# Tuning a nanobody against a helix-turn-helix protein

The starting design was a 122-residue nanobody that set all three of its CDR loops against the helices and adjoining loops of a helix-turn-helix protein from Actinocrispum wychmicini.

Target sequence: MRWWPVSIEAIRWALNAAPIPRDRRDASSLAVVLVGLANHADPDGRNAFPSLARLAQYTRLSERSIRYALRELEKLDLIQGSDPDIVAAYVKRADRRPNGYDLAMHRHDCGQSG

Starting binder: QVQLVETGGGLVQAGGSLRLSCAASGNISDMFFLGWYRQAPGKQRELVAAILLGGRTAYADSVQGRFTISRDNAKNAVYLQMNSLTPEDTAVYFCNAIDLSASRGAGIYDYWGQGTQVTVSS

Predicted starting complex, target first:
């Protein structure tokens, strides 16, 4: 795992500003996984590559639930895959390389504020 | 339910130091986020310092190098050591804890103290 400085802006965005639809039954699971990713993002909100086990430690969700939440967050355009060359530079073993994600921090709760 | 109580605020001269304490009524060792916020009159509440699960810390730019957040799991307490204080640090300081591990399902469970006043005079 690579150690960036903690990005307060990424964490605040994930906690308070990311536009997760509130009427979804899985909204809480999406929120906690997004916050878990933000804990590993660089200052620009990019290149978060925590393992599923690490996310499970933070969120107390099963790894299956985390995989589901990650897919749903991608469908919502709140995360996208990182540049694989950057993740590969930090995790040399390809068979142990976690997926990397960039946070869409430009997205805000715009549907509510207009 | 976790209750948070802040102590250690008061009046201090510019250049001085204060140590804020936040006592929790419940176990804080597994909290995702333990932090201090502050709110000056007429301003929005802002994050000052945080400890994340795993021990990583973060600071607002305006306090970096002057303030230190720490925790004591045995005492269920969070601290903010504030050095080199200036009048711009005058605010009500709030302790905050965020738990992601609800017994009834995933969620963000947000706990706040009532706040403690810090006043820095010139």
């Amino acid at each position: 795992m690579r150690w960036w400085p903690v990005s307060i802006e990424a964490i605040r965005w994930a906690l308070n500003a990311a536009p997760i639809p509130r009427d979804r039954r899985d909204a809480s699971s999406l929120a906690v996984v997004l916050v878990g990713l933000a804990n590993h993002a660089d200052p620009d909100g990019r290149n978060a590559f925590p393992s599923l086990a690490r996310l499970a430690q933070y969120t107390r969700l099963s790894e299956r639930s985390i995989r589901y939440a990650l897919r749903e967050l991608e469908k919502l355009d709140l995360i996208q895959g990182s540049d694989p060359d950057i993740v590969a530079a930090y995790v040399k073993r390809a068979d142990r390389r976690p997926n990397g994600y960039d946070l869409a921090m430009h997205r805000h709760d715009c549907g509510q504020s207009g | 339910q976790v209750q948070l109580v802040e102590t250690g605020g008061g009046l201090v001269q510019a250049g001085g130091s204060l140590r804020l304490s936040c006592a929790a009524s419940g176990n804080i060792s597994d909290m995702f986020f333990l932090g201090w916020y502050r709110q000056a009159p007429g301003k929005q509440r802002e994050l000052v310092a945080a400890i994340l699960l795993g021990g990583r810390t973060a600071y607002a730019d305006s306090v970096q190098g002057r303030f230190t957040i720490s925790r004591d799991n045995a005492k269920n307490a969070v601290y903010l050591q504030m050095n080199s204080l200036t009048p711009e640090d005058t605010a009500v300081y709030f302790c905050n804890a965020i738990d992601l591990s609800a017994s009834r399902g995933a969620g963000i469970y947000d706990y706040w103290g009532q706040g403690t006043q810090v006043t820095v005079s010139s």

Numbering is sequential along each chain and follows no antibody scheme. All structures and binding outcomes here were computed, and none was tested experimentally.

In the binder's CDR1, D30 formed a salt bridge with target R60, F32 lay against V35 and N39, and F33 met I11. In CDR2, L52, R56 and A58 gathered around target V6, while L53 reached Y58. Framework residue L47 rested on target I8. In CDR3, I98, L100 and I108 covered target L15, A31 and V32, and S101 and A106 sat against target R60 and L61.

## 1. R56G

Binder R56, in CDR2, leaned on target V6 and hydrogen-bonded to the N39 backbone. Following R56G, predicted affinity for the target increased greatly over the starting design.

Glycine only grazed target R2 and V6, but binder L52 now met target N39, and L53 made a backbone hydrogen bond to it. CDR3 lost contacts with target L61 and A31. Removing the long side chain may have let CDR2 settle closer. This mutant became the running best.

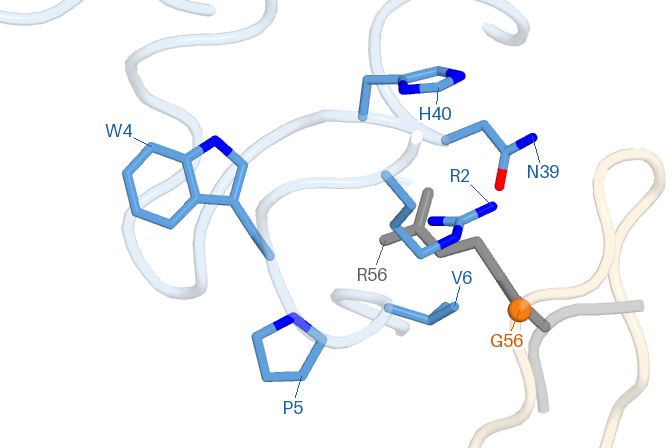
R56G near target R2, V6 and N39, with the old side chain in gray, the new one in orange and target residues in blue. Here and below, any dashes link polar atoms that lie close in one sampled model; the text goes by what most predictions agree on, which may be fewer bonds.

## 2. L53I

Binder L53, in CDR2, touched target Y58 and made a backbone hydrogen bond to N39. L53I on the binder: predicted binding went up against the running best.

Isoleucine kept both interactions, so the contacts do not explain the gain. Its branching near the backbone might have steadied the loop. The substitution was carried forward.

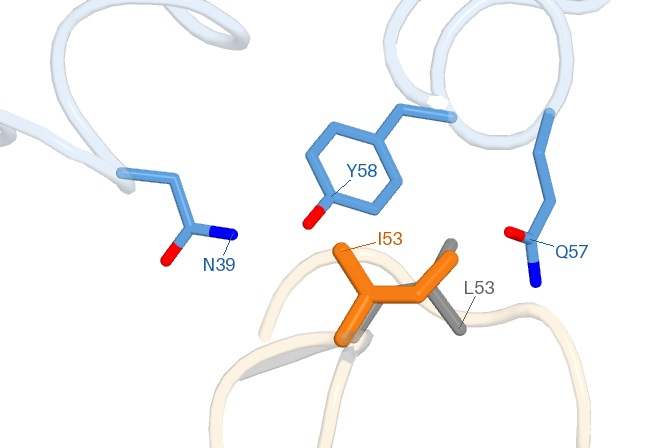
L53I beside target N39, Q57 and Y58.

## 3. T57W

Binder T57, also in CDR2, only brushed target V6. Here T57W lowered predicted binding.

Tryptophan spread over target W3, W4 and P5, with backbone hydrogen bonds to W4 and V6. Meanwhile, binder L52 lost target N39 and binder A58 lost V6. The bulky ring probably gained its contacts at the expense of the loop's existing fit, and threonine stayed.

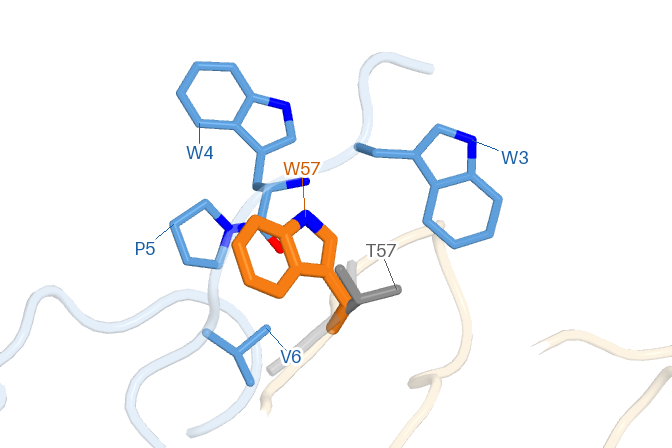
T57W alongside target W3, W4, P5 and V6.

## 4. F32L

Binder F32, in CDR1, lay against target V35 and N39. F32L versus the running best: much weaker in the prediction.

The mutant could not be placed reliably on the target, leaving no contacts to interpret. Leucine is hydrophobic too, so the size or flat face of the ring may have been what mattered. F32 was retained.

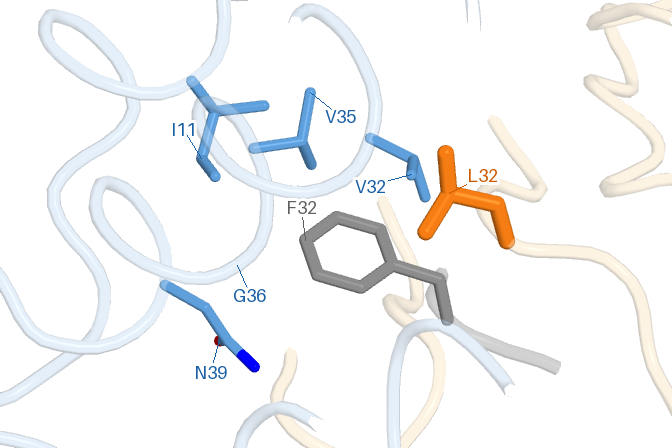
F32L near target V35, G36 and N39.

## 5. I108M

Binder I108, in CDR3, rested on target L15. Following I108M, modelled affinity fell far below that of the running best.

Methionine contacted target A31 and V32 instead, while binder F32 gained target Y58 and binder F33 gained I11 and L15. These additions do not explain the drop, though a flexible chain may fill this site less well than compact isoleucine. The substitution was dropped.

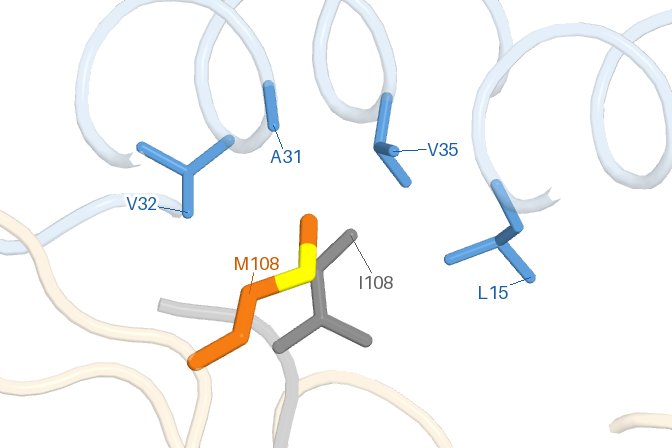
I108M among target L15, A31, V32 and V35.

## 6. G107K

Binder G107, in CDR3, made only glancing contact with target S28 and V32. G107K on the binder: predicted binding went sharply down from the running best.

Lysine engaged those residues no more closely. Binder I108 gained target A31, but a salt bridge between binder D99 and target R60 disappeared. The loop may need glycine's backbone freedom, or the added positive charge may have disturbed that pairing. Glycine stayed.

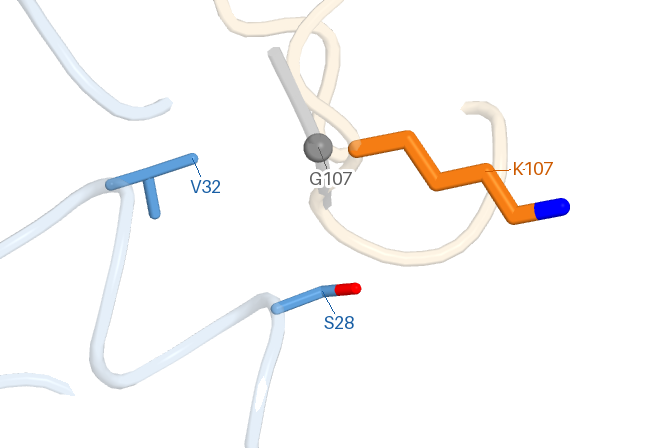
G107K next to target S28 and V32.

## 7. F33W/S101D

Binder F33, in CDR1, lightly touched target I8, and binder S101, in CDR3, skimmed R60. Here F33W/S101D raised predicted binding.

W33 packed against target I8 and I11, and D101 against R60. Binder L100 gained a backbone hydrogen bond to target R60, while binder A102 bonded backbone to backbone with T59 and touched L61. The larger ring plausibly covered the hydrophobic patch better, and aspartate may have suited the nearby positive charge. Neither can be credited alone, and both were carried forward.

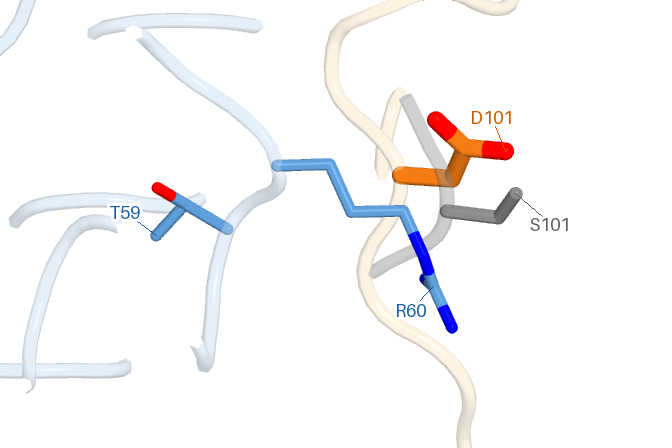
S101D beside target T59 and R60.

## 8. L52V/T57V

In CDR2, binder L52 contacted target V6, I11 and N39, while T57 brushed V6. L52V/T57V versus the running best: about equivalent in predicted binding.

V52 held on to target V6 alone, and V57 remained peripheral. A shorter hydrophobic side chain at 52 seemed tolerable, at least in this pairing. The running best was unchanged.

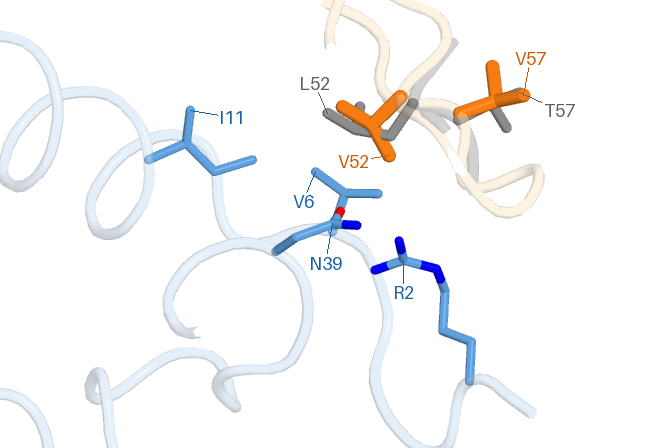
L52V/T57V near target V6, I11 and N39.

## 9. A106S

Binder A106, in CDR3, sat just within reach of target S28. Following A106S, predicted affinity held at about the level of the running best.

Serine grazed target S28 and A31. Binder A102 traded its backbone hydrogen bond with target T59 for one to S28, and binder D101 came away from R60. These changes may have roughly cancelled, and the substitution was not kept.

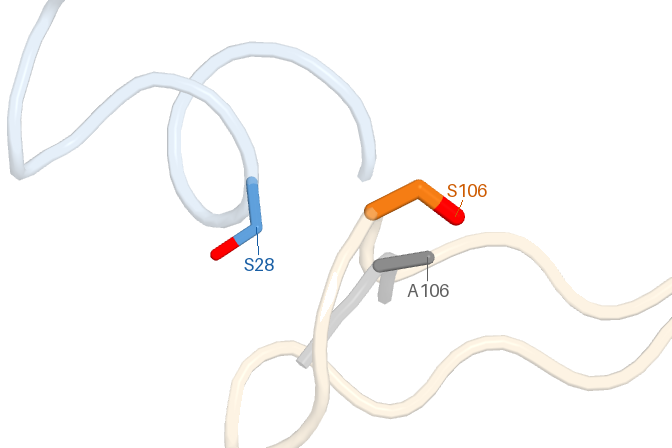
A106S next to target S28.

## 10. L100F

Binder L100, in CDR3, nestled against target V32 and V35, with a backbone hydrogen bond to R60. L100F on the binder: computed binding went far down relative to the running best.

Phenylalanine kept those interactions and added target T59. Despite other new contacts, binder D101 lost target R60, and binder A102 lost T59 and L61. The ring may have crowded the following stretch of loop out of position. Leucine stayed.

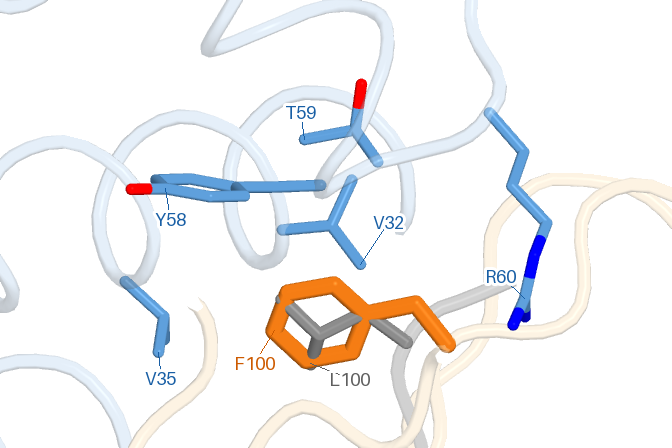
L100F among target V32, V35, T59 and R60.

## 11. D99S

Binder D99, in CDR3, formed a salt bridge with target R60. Here D99S kept predicted binding roughly steady.

Serine made no lasting target contact, and neighboring binder residues lost interactions with target T59 and R60, while A102 gained a backbone hydrogen bond to target S28. The salt bridge appeared dispensable, which suggests that its loss alone did not explain G107K. D99S was not adopted.

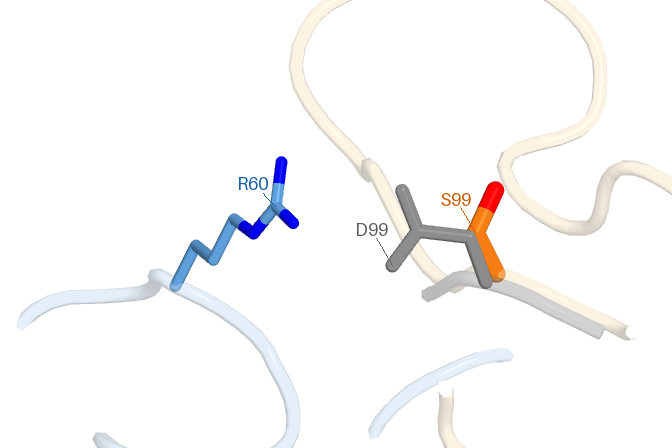
D99S near target R60.

## 12. T57V

Binder T57, in faint contact with target V6, was now changed to valine on its own. T57V versus the running best: essentially equivalent in the prediction.

Valine touched target V6 just as lightly. The two side chains have similar shapes, so the threonine hydroxyl probably contributed little. The running best kept T57.

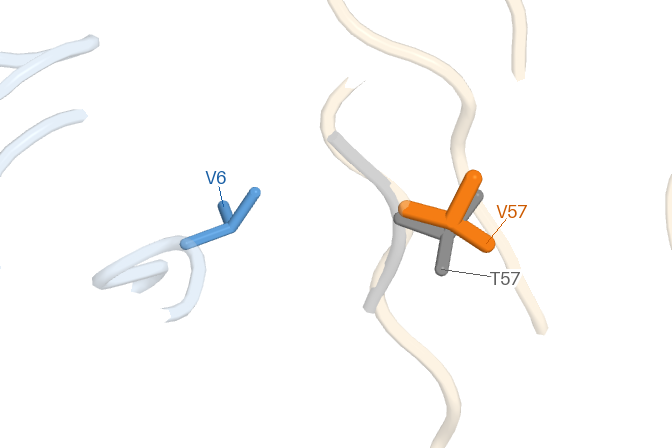
T57V beside target V6.

## 13. F32N/I53M

Binder F32 lay on target V35 and N39, while binder I53 touched Y58 and bonded through its backbone to N39. Following F32N/I53M, expected affinity decreased steeply from the running best.

No dependable bound arrangement emerged. Given F32L, losing the aromatic ring could have been enough, but the effect of I53M cannot be separated out. Both were discarded.

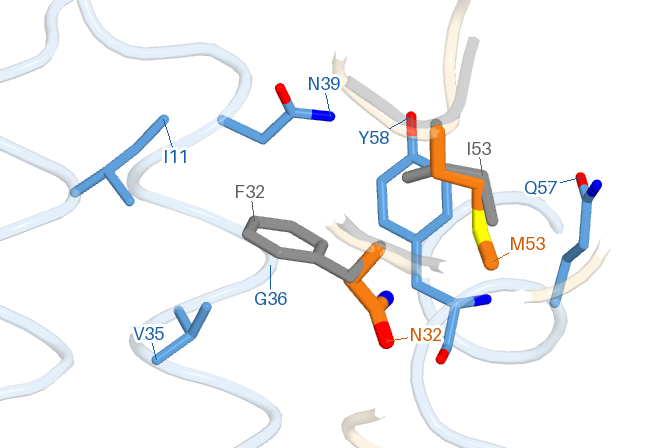
F32N/I53M overlaid on the earlier design's pose, near target V35, N39 and Y58.

## 14. L52H

Binder L52 spanned target V6, I11 and N39. L52H on the binder: predicted binding went down heavily against the running best.

The mutant's position on the target was too uncertain to read contacts from. A rigid, polar ring probably fitted poorly beside the aliphatic target residues V6 and I11. Leucine was retained.

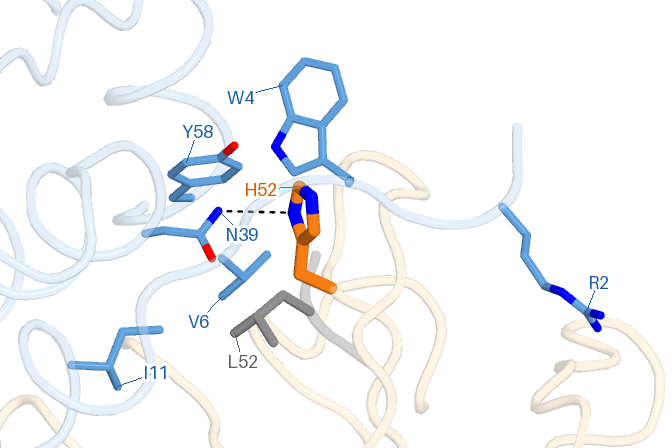
L52H among target V6, I11 and N39.

## 15. G56W

Binder G56, in CDR2, scarcely reached target R2 and V6. Here G56W lowered modelled binding.

Tryptophan lay against target R2, but binder I53 lost its backbone hydrogen bond to N39. That bond had appeared when arginine gave way to glycine, so both large side chains may have hindered the same loop placement. Glycine stayed.

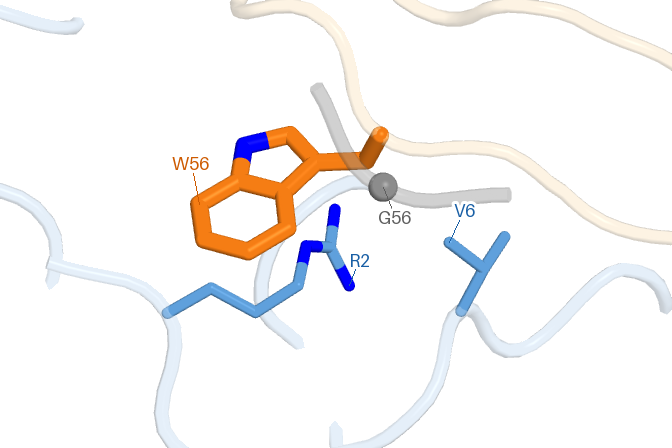
G56W beside target R2 and V6.

## 16. A102T

Binder A102, in CDR3, shared a backbone hydrogen bond with target T59 and touched L61. A102T versus the running best: about equal in computed binding.

Threonine contacted target S28, V32 and L61, but the T59 bond was gone and binder D101 lost target R60. Extra packing may have offset those losses. The substitution was left behind.

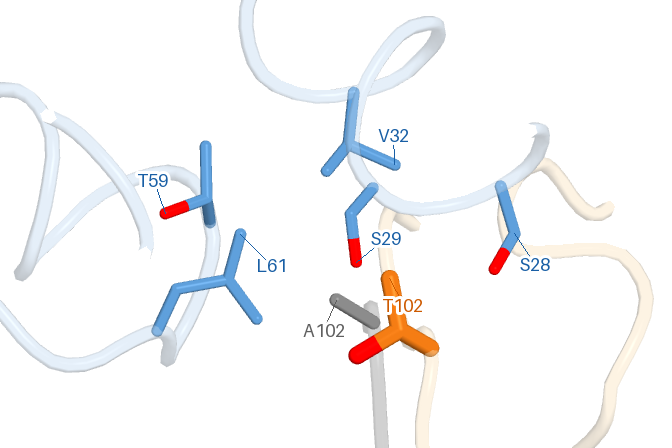
A102T among target S28, V32, T59 and L61.

## 17. L52A/D101E

Binder L52 contacted target V6, I11 and N39, and binder D101 rested against R60. Following L52A/D101E, predicted affinity decreased greatly compared with the running best.

A52 only skimmed target V6 and N39, while E101 formed a salt bridge with R60. Amid other shifts, binder W33 lost target I8, and binder L100 lost V35 and its bond to R60. Alanine may have left a gap, or the longer glutamate may have displaced CDR3. Neither was tested alone, and neither was kept.

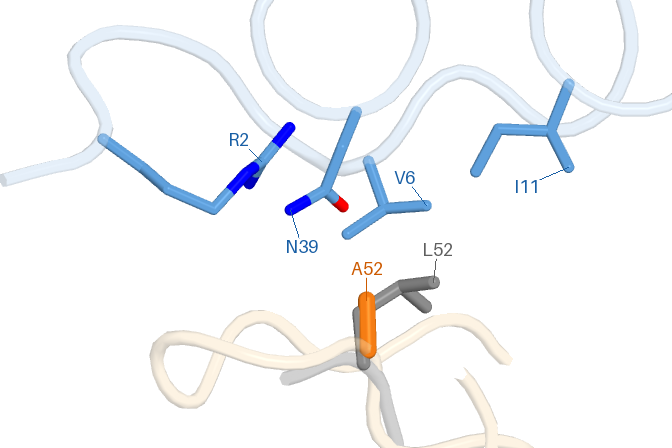
L52A near target V6, I11 and N39.

## 18. D30S/A106S

Binder D30, in CDR1, now only grazed target R60, as binder A106 did S28. D30S/A106S on the binder: predicted binding was about flat against the running best.

S30 hydrogen-bonded to target R60, and CDR3 rearranged as it had with A106S alone. Since that single substitution was also neutral, the charge at 30 probably mattered little. The pair was not carried forward.

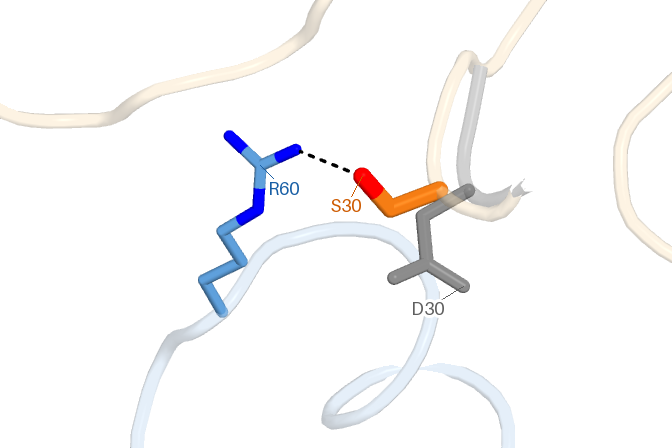
D30S next to target R60.

## What this target wants from a binder

The best design overall was mutant 7, carrying F33W/L53I/R56G/S101D. Its predicted binding was far stronger than that of the start, and its interface was modelled with confidence.

Final binder: QVQLVETGGGLVQAGGSLRLSCAASGNISDMFWLGWYRQAPGKQRELVAAILIGGGTAYADSVQGRFTISRDNAKNAVYLQMNSLTPEDTAVYFCNAIDLDASRGAGIYDYWGQGTQVTVSS

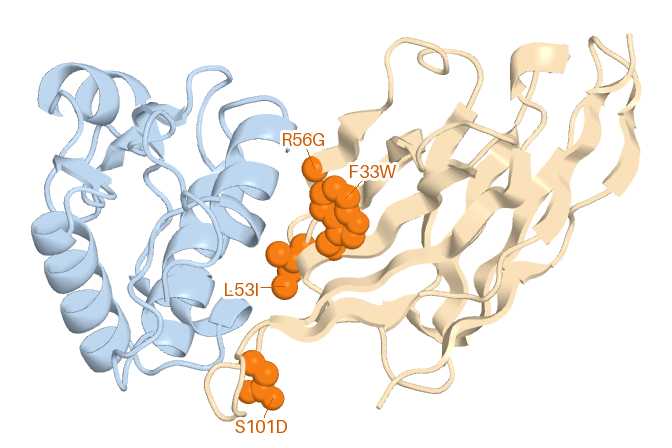
The final complex, with the target in pale blue, the binder in pale orange and side chains that differ from the start as orange spheres.

The predictions favored closely fitted hydrophobic side chains over the target's helices. On the binder, that meant phenylalanine at 32 against target V35 and N39, leucine at 100 against V32 and V35, and isoleucine at 108 against L15 and A31. Binder W33 on target I8 and I11 and binder D101 beside target R60 were favored as a pair.

In CDR2, they favored glycine at 56, isoleucine at 53 against target Y58 with its backbone bonded to N39, and an aliphatic residue at 52 against V6. Leucine served there, and valine was tolerated alongside T57V. Binder positions 30, 57, 99, 102 and 106 accepted modest changes without predicted gain.

The predictions argued against bulk at binder positions 56, 57 and 100, histidine at 52, lysine at 107, methionine at 108 and loss of the ring at 32. Several of those mutants added contacts and still fared worse, so a new contact is best judged together with what it costs the surrounding loop.